# Side-chain swaps in a nanobody against CutA

The target is cation tolerance protein CutA: MIFVYIVCKNKAEAKKIGLFLIKKRLAVCCNIFPIDSIYWWRKKIVKSKETVLIVKTLKNDFKKIEKEAKKLHSYKAPCILEIPIKRVNLEYLNWLRQELSK

The starting nanobody, numbered sequentially along its chain, is: DVQLVESGGGLVQPGGSLRLSCAASGFTESTYELGWFRQAPGKEREFIGGIFLKVNSAYYAVSVKGRFTISRDNSKNTLYLQMNSLRPEDTAVYYCAAEVVRDDRDIEENYYWGQGTLVTVSS

This is the structural model for those sequences.
């Protein structure tokens, strides 16, 4: 199983992308939380409020999720990362596989 | 506000087909999805399927997958539900709905509804 870590402009964008992925059975569960971001942009340190969307899915779905998330995302170059999960409790993994097969 | 008006309901025989229409207006950037629900007498409202507006992609509930098709005419702001191989258990009031996604509202509270159109599947 993997997490797909997606940085969104705001909570509404994170909800839209998350809902799409779940309703299309590309993901089982999403977690959404606010963050403070600090980064270099155009020779300046920028501080902004963004929203993280974590998507929980199977290892082989990253490219499909990336493709769909880009279509919905407001940024031209969004942060979309795969985080491999080494171990997960069996009950959760079985539930995840069952929901994704529907 | 989003406004939705269904039409095309009626009486149809088992195995028959029917096409419902939903005239939709008042969309904003927050308007996320158009969809169909139904409510049979004495039962809870059931989700049938929807179409995501930004990517024009449809999805369906298991109960109707393969029999029903959702499509959209963007030039007329019209949502369609093509119902094939109709069964008596498909008898219900069919509702068009719009889902709106905003920072300041819960997901469940962001639906706008049409008035409904009755479909009766009977011999």
């Amino acid at each position: 199983m993997i997490f797909v870590y997606i940085v969104c402009k705001n909570k509404a964008e994170a909800k839209k992308i998350g809902l799409f992925l779940i309703k299309k059975r590309l993901a089982v569960c999403c977690n959404i939380f606010p963050i403070d971001s600090i980064y270099w942009w155009r020779k300046k340190i920028v501080k902004s409020k963004e929203t993280v969307l974590i998507v929980k899915t199977l290892k082989n779905d990253f490219k499909k999720i990336e493709k769909e998330a880009k279509k919905l995302h407001s940024y031209k170059a969004p942060c979309i990362l795969e985080i491999p999960i080494k171990r997960v409790n069996l009950e959760y993994l079985n539930w995840l596989r069952q929901e994704l097969s529907k | 506000d989003v406004q939705l008006v269904e039409s095309g309901g009626g009486l149809v025989q088992p195995g028959g087909s029917l096409r419902l229409s939903c005239a939709a207006s008042g969309f904003t950037e927050s308007t996320y999805e158009l969809g169909w629900f139904r409510q049979a007498p004495g039962k809870e409202r059931e989700f049938i399927g929807g179409i995501f507006l930004k990517v024009n992609s449809a999805y369906y509930a298991v109960s109707v997958k393969g029999r029903f098709t959702i499509s959209r005419d963007n030039s007329k702001n019209t949502l369609y539900l093509q119902m094939n191989s109709l069964r008596p258990e498909d008898t219900a009031v069919y509702y068009c709905a719009a889902e709106v996604v905003r920072d300041d509202r819960d997901i469940e509270e962001n639906y706008y509804w049409g008035q409904g159109t009755l479909v009766t599947v009977s011999s």

All structures and binding outcomes here are computed predictions, not measurements.

## Round 1: p.Glu99Phe

Does p.Glu99Phe make the binder less sticky?

Result: Yes, it is predicted to be far less sticky. In the binder's CDR3 loop, Glu99 forms a salt bridge with target Lys23. Phenylalanine cannot pair with that charge, which may explain why the variant finds no reliable placement. The starting design remains the parent sequence, on which each variant is built until one improves on it.

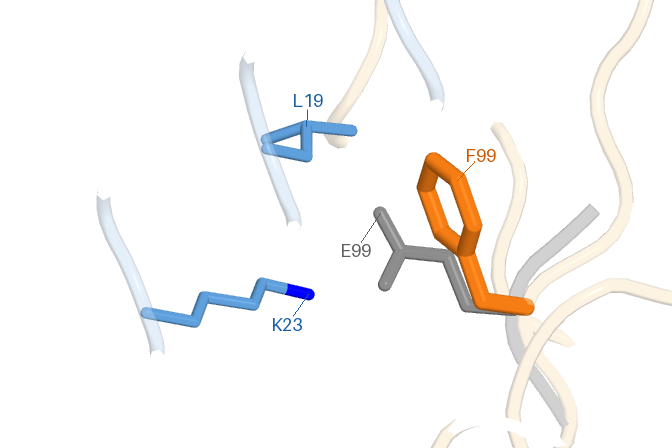
Position 99 before (gray) and after (orange) p.Glu99Phe, overlaid on the parent pose, with target Leu19 and Lys23 in blue. Each close-up shows one of several predicted models, with close polar atoms joined by dashes; only those that persist from model to model count as bonds in the text.

## Round 2: p.Val101Glu

What is the expected effect of p.Val101Glu?

Result: It is expected to diminish binding greatly. Binder Val101, in CDR3, rests against target Ala12, Lys15 and Lys16. Glutamate leaves the docking uncertain; despite the nearby lysines, this spot probably calls for nonpolar contact with their carbon stems.

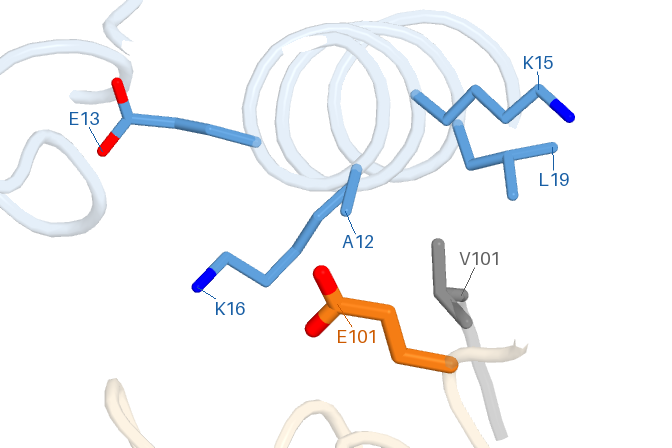
p.Val101Glu beside target Ala12, Lys15 and Lys16.

## Round 3: p.Phe52Arg/p.Asp103Ile

Would this pair hurt the binder's grip?

Result: Yes, predicted binding weakens sharply. The binder's CDR2 residue Phe52 lies against target Phe20, Lys23 and Lys24, while its CDR3 residue Asp103 hydrogen-bonds to the target backbone at Lys11 and Ala12. No convincing complex emerges, and losing either the ring or the hydrogen-bond acceptor could be responsible.

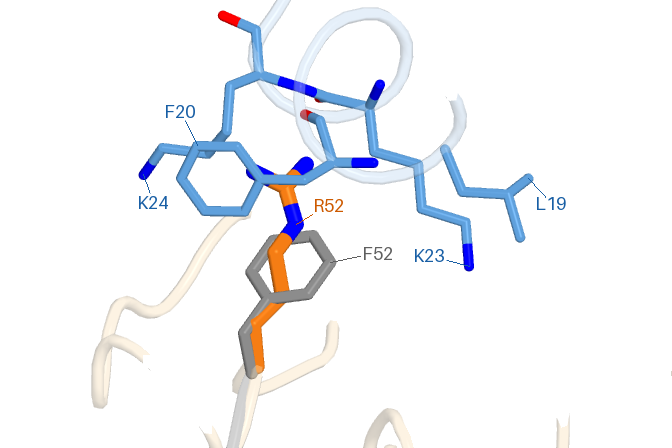
p.Phe52Arg overlaid on the parent pose, near target Phe20, Lys23 and Lys24.

## Round 4: p.Lys54Tyr/p.Arg102Tyr

Is this variant better, worse or tied?

Result: Worse, by prediction. Binder Lys54 (CDR2) touches target Leu72, and binder Arg102 (CDR3) makes a backbone hydrogen bond to target Lys15. With two tyrosines the placement is unreliable, so the contacts leave the decline unexplained.

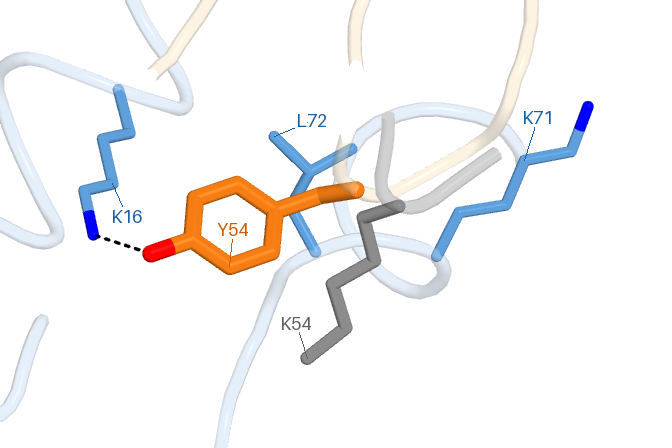
p.Lys54Tyr beside target Lys16, Lys71 and Leu72.

## Round 5: p.Ser57Arg

How does predicted affinity change with p.Ser57Arg?

Result: Predicted affinity falls steeply. Binder Ser57, in CDR2, hydrogen-bonds to target Lys24. Arginine yields no trustworthy pose, plausibly because it brings bulk and positive charge up against that lysine.

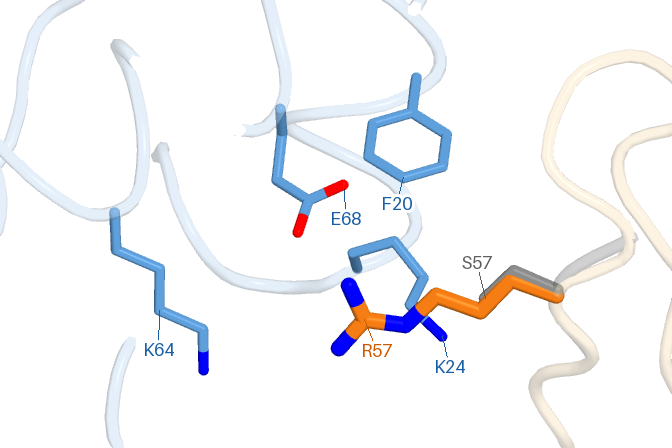
p.Ser57Arg overlaid on the parent pose, near target Phe20, Lys24 and Glu68.

## Round 6: p.Phe52Leu/p.Ile107Leu

Would you keep this variant or drop it?

Result: Drop it; modelled binding suffers badly. Leucine keeps binder position 52 hydrophobic but removes the flat ring that meets target Phe20. Binder Ile107, in CDR3, only grazes target Lys15, making the ring the likelier cause, though the variant's uncertain docking cannot confirm this.

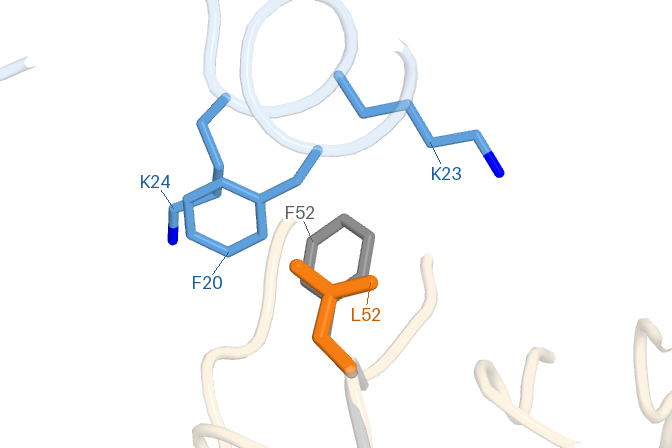
p.Phe52Leu overlaid on the parent pose, near target Phe20, Lys23 and Lys24.

## Round 7: p.Phe52Val/p.Arg105Gln

Does the binder become less sticky with these swaps?

Result: Yes, it is predicted to be less sticky. Valine is probably too short to cover target Phe20, Lys23 and Lys24 as binder Phe52 does. However, binder Arg105 (CDR3), with its backbone hydrogen bond to target Lys15, also changes, and no dependable pose separates the effects.

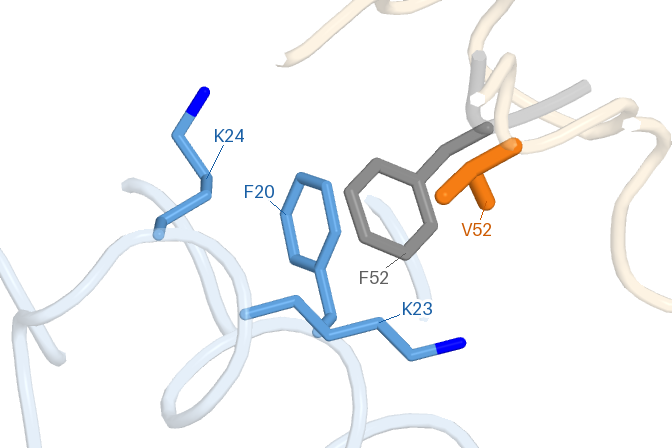
p.Phe52Val beside target Phe20, Lys23 and Lys24.

## Round 8: p.Ser57Glu

What should we expect from p.Ser57Glu?

Result: It is expected to enhance binding greatly. Binder position 57 trades its hydrogen bond to target Lys24 for salt bridges with both Lys24 and Lys71. These apparently outweigh the like charge of nearby target Glu68 and the loss of binder Ala58's backbone hydrogen bond to Lys24. The contrast with arginine suggests that the sign of the charge matters. This variant becomes the parent sequence.

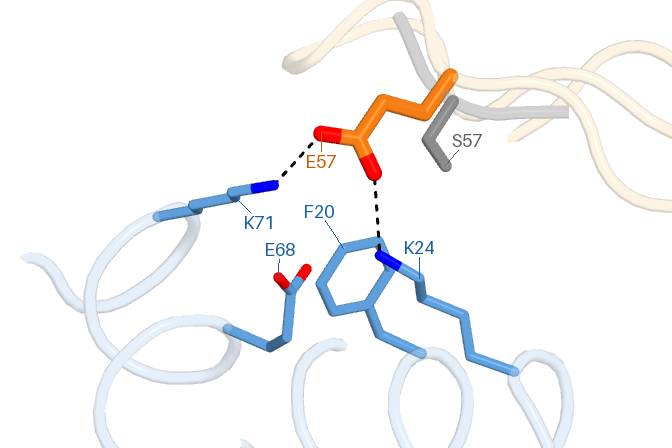
p.Ser57Glu beside target Lys24, Glu68 and Lys71.

## Round 9: p.Tyr59Leu/p.Ile107Leu

Would these two leucines loosen the binder's hold?

Result: Yes, computed binding is much weaker. In the parent sequence, Tyr59 (CDR2) both lies against target Lys23 and hydrogen-bonds to it, and Ile107 now rests on target Lys15. Leucine lacks tyrosine's ring and hydroxyl, but the variant docks too uncertainly to blame one swap.

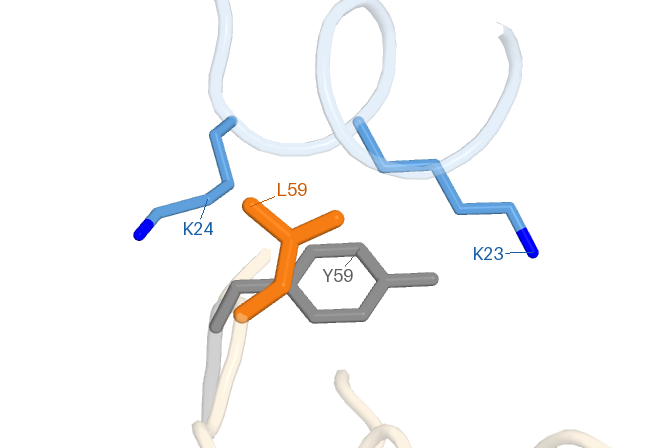
p.Tyr59Leu overlaid on the parent pose, near target Lys23 and Lys24.

## Round 10: p.Arg102Asp/p.Arg105Asp

Which tag fits this pair: better, worse or tie?

Result: Better, as modelled. Binder position 102 keeps its backbone hydrogen bond to target Lys15, while position 105 goes from brushing target Lys11 to forming a salt bridge with it. Both charge reversals may help CDR3 approach this lysine-rich surface. Both enter the parent sequence.

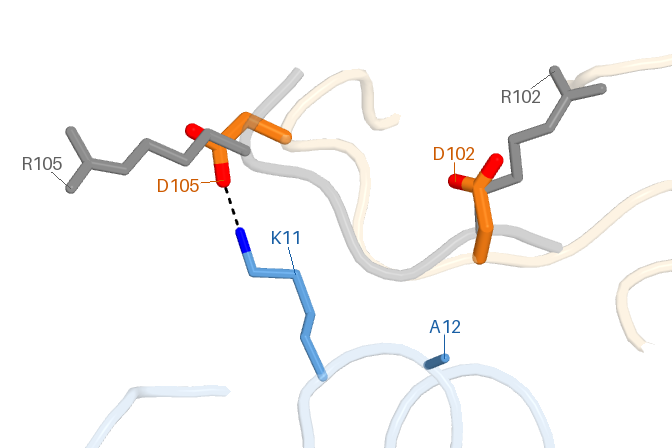
p.Arg102Asp/p.Arg105Asp beside target Lys11 and Ala12.

## Round 11: p.Glu99Gln/p.Tyr111Gln

What happens to predicted affinity with these glutamines?

Result: Predicted affinity falls sharply. In the binder's CDR3, Glu99 pairs with target Lys23 and Tyr111 skims it; neither glutamine holds a stable contact. Binder Glu109 gains contact with target Leu19, apparently poor compensation for the salt bridge.

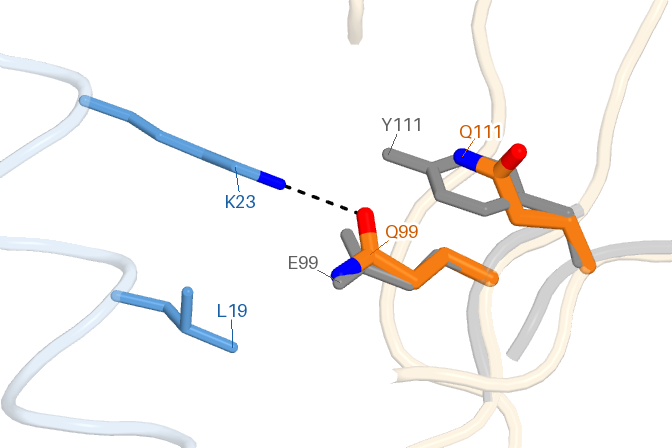
p.Glu99Gln/p.Tyr111Gln beside target Leu19 and Lys23.

## Round 12: p.Asp103Thr/p.Asp105Trp

What effect should this pair have on binding?

Result: It is expected to diminish binding substantially. Binder Asp103 touches target Asn10 and Ala12 and hydrogen-bonds to the backbone of Lys11 and Ala12. Threonine manages only the Ala12 packing and a backbone hydrogen bond to Lys11. Binder Trp105 leans on Lys11 without the former salt bridge. Both lost charges may matter.

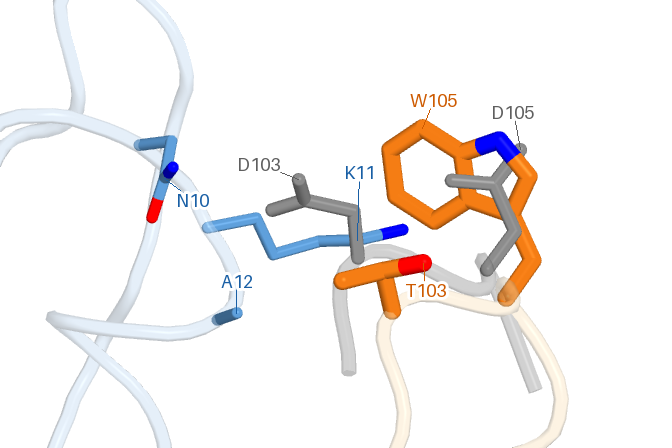
p.Asp103Thr/p.Asp105Trp beside target Asn10, Lys11 and Ala12.

## Round 13: p.Val101Glu/p.Asp105Tyr

Is the binder less sticky after these swaps?

Result: Yes, far less sticky in the prediction. The binder gives up the valine that meets target Lys15 and Lys16 and the aspartate that pairs with target Lys11, and no credible pose remains. Glu101 is damaging alone in round 2, so it may be enough here.

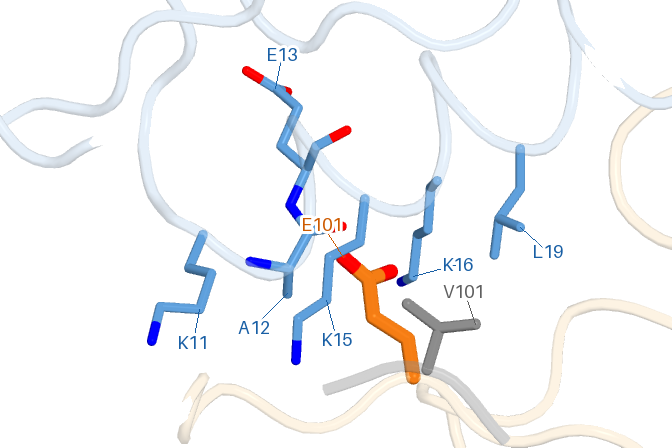
p.Val101Glu overlaid on the parent pose, near target Lys11, Lys15 and Lys16.

## Round 14: p.Glu29Asp/p.Asp105Asn

Would this combination hurt the binder's grip?

Result: Yes, predicted binding weakens. Binder position 29, in CDR1, retains its backbone hydrogen bond to target Lys16. Binder Asn105 makes a backbone hydrogen bond to target Lys15, but the salt bridge to Lys11 is gone. Asparagine resembles aspartate in shape, so the missing charge is the likelier cause.

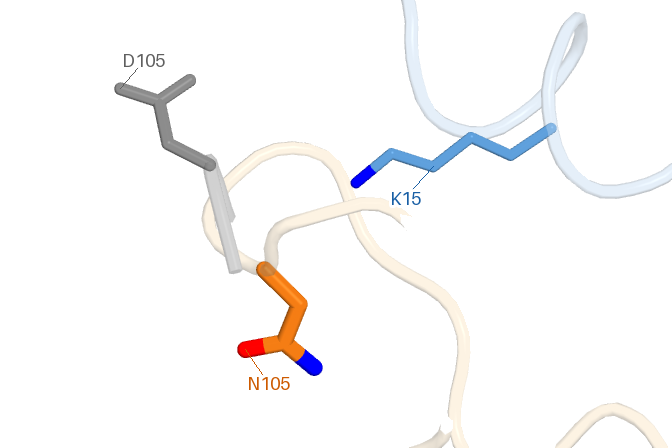
p.Asp105Asn near target Lys15, with the old binder overlaid on the new pose.

## Round 15: p.Glu33Trp/p.Tyr59Gln

Does this variant rate as better, worse or tied?

Result: Far worse, by prediction. Binder Glu33, in CDR1, forms a salt bridge with target Lys23, which tryptophan merely lies against. Binder Gln59 still touches Lys23 and adds a hydrogen bond to its backbone. Among other shifts, binder Tyr32 loses its hydrogen bonds to the target backbone, suggesting a wider disturbance.

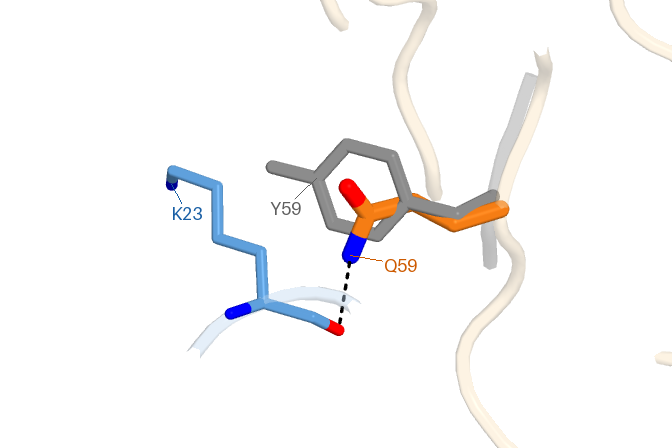
p.Tyr59Gln beside target Lys23.

## Round 16: p.Lys54Arg/p.Glu99Val

How does predicted affinity respond to this pair?

Result: Predicted affinity drops heavily. Arginine preserves the charge of binder Lys54, which contacts target Leu72, but valine cannot replace binder Glu99's salt bridge to target Lys23. The docking is unresolved, though the outcome matches the other variants lacking Glu99.

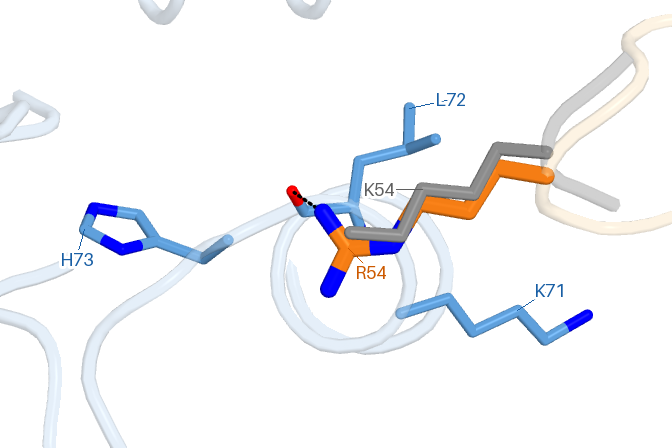
p.Lys54Arg beside target Lys71, Leu72 and His73.

## Round 17: p.Glu33Trp/p.Phe52Glu

Should this pair be kept or dropped?

Result: Drop it; computed binding suffers severely. The binder loses both Glu33's charge pairing with target Lys23 and Phe52's ring against target Phe20 and Lys23. Either loss could explain why it settles into no clear position.

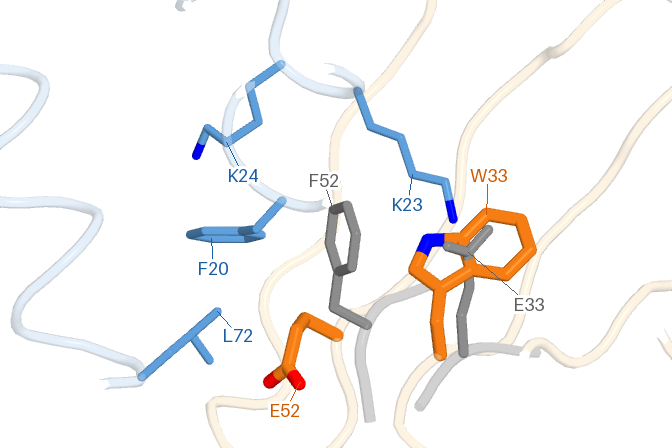
p.Glu33Trp/p.Phe52Glu beside target Phe20, Lys23 and Lys24.

## Round 18: p.Tyr32Phe/p.Ile107Leu

Do these swaps leave the binder less sticky?

Result: No, it is predicted to become stickier. Binder Tyr32, in CDR1, touches target Lys16 and Leu19 and hydrogen-bonds to the backbone of Lys16 and Phe20. Phenylalanine forgoes those bonds but nestles against all three residues, suggesting that a nonpolar ring suits this patch. Binder Asp103 stops packing against target Ala12. Binder position 107 has no lasting target contact before or after, though it may contribute indirectly. Both swaps join the parent sequence.

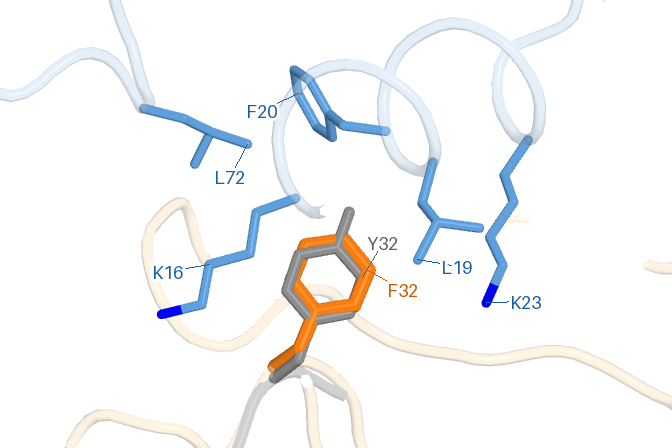
p.Tyr32Phe beside target Lys16, Leu19 and Phe20.

## Round 19: p.Val101Gln

What is p.Val101Gln expected to do?

Result: It is expected to diminish binding greatly. Binder Val101 sits against target Lys15 and Lys16, whereas glutamine shifts to Lys16 and Leu19. Since neutral glutamine and charged glutamate both fare badly, length or polarity is probably the problem. The parent sequence stands.

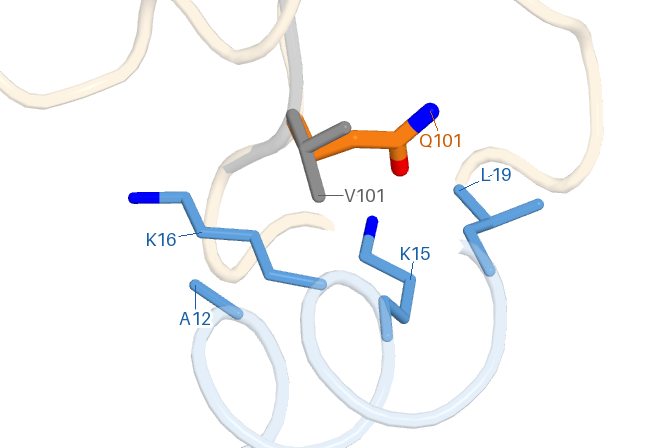
p.Val101Gln beside target Lys15, Lys16 and Leu19.

## The resulting design

The best design carries p.Tyr32Phe/p.Ser57Glu/p.Arg102Asp/p.Arg105Asp/p.Ile107Leu. Its interface is confidently modelled, and its predicted binding is far better than the starting nanobody's.

Its sequence is: DVQLVESGGGLVQPGGSLRLSCAASGFTESTFELGWFRQAPGKEREFIGGIFLKVNEAYYAVSVKGRFTISRDNSKNTLYLQMNSLRPEDTAVYYCAAEVVDDDDDLEENYYWGQGTLVTVSS

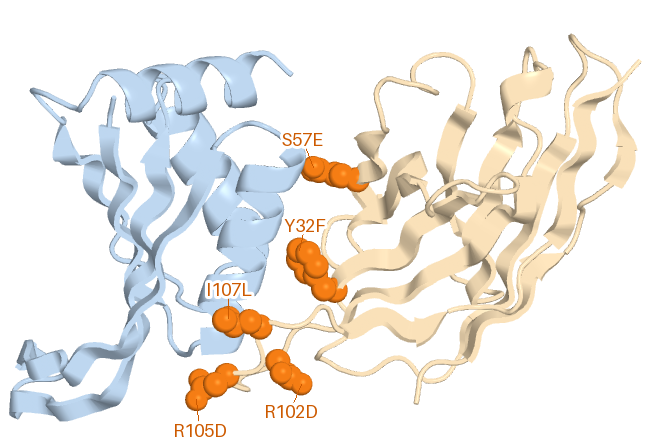
The final complex, with the target pale blue, the binder pale orange and side chains that differ from the start as orange spheres.

## What CutA wants from a binder

On this largely helical, lysine-rich site, the predictions favor well-placed acidic side chains. Binder Glu33 and Glu99 pair with target Lys23, Glu57 with target Lys24 and Lys71, Asp104 with target Lys15, and Asp105 with target Lys11. Binder Asp103 holds the target backbone at Lys11 and Ala12.

Between these charges, the predictions favor close packing: binder Phe32 and Phe52 around target Phe20, Tyr59 against target Lys23, and compact, nonpolar Val101 against target Lys15 and Lys16.

They disfavor arginine at binder position 57, long polar side chains at 101, removing the acids at 33, 99, 103 or 105, and removing the rings at 52 or 59. Only positions 57, 99 and 101 are tested alone, so the advice is firmest there.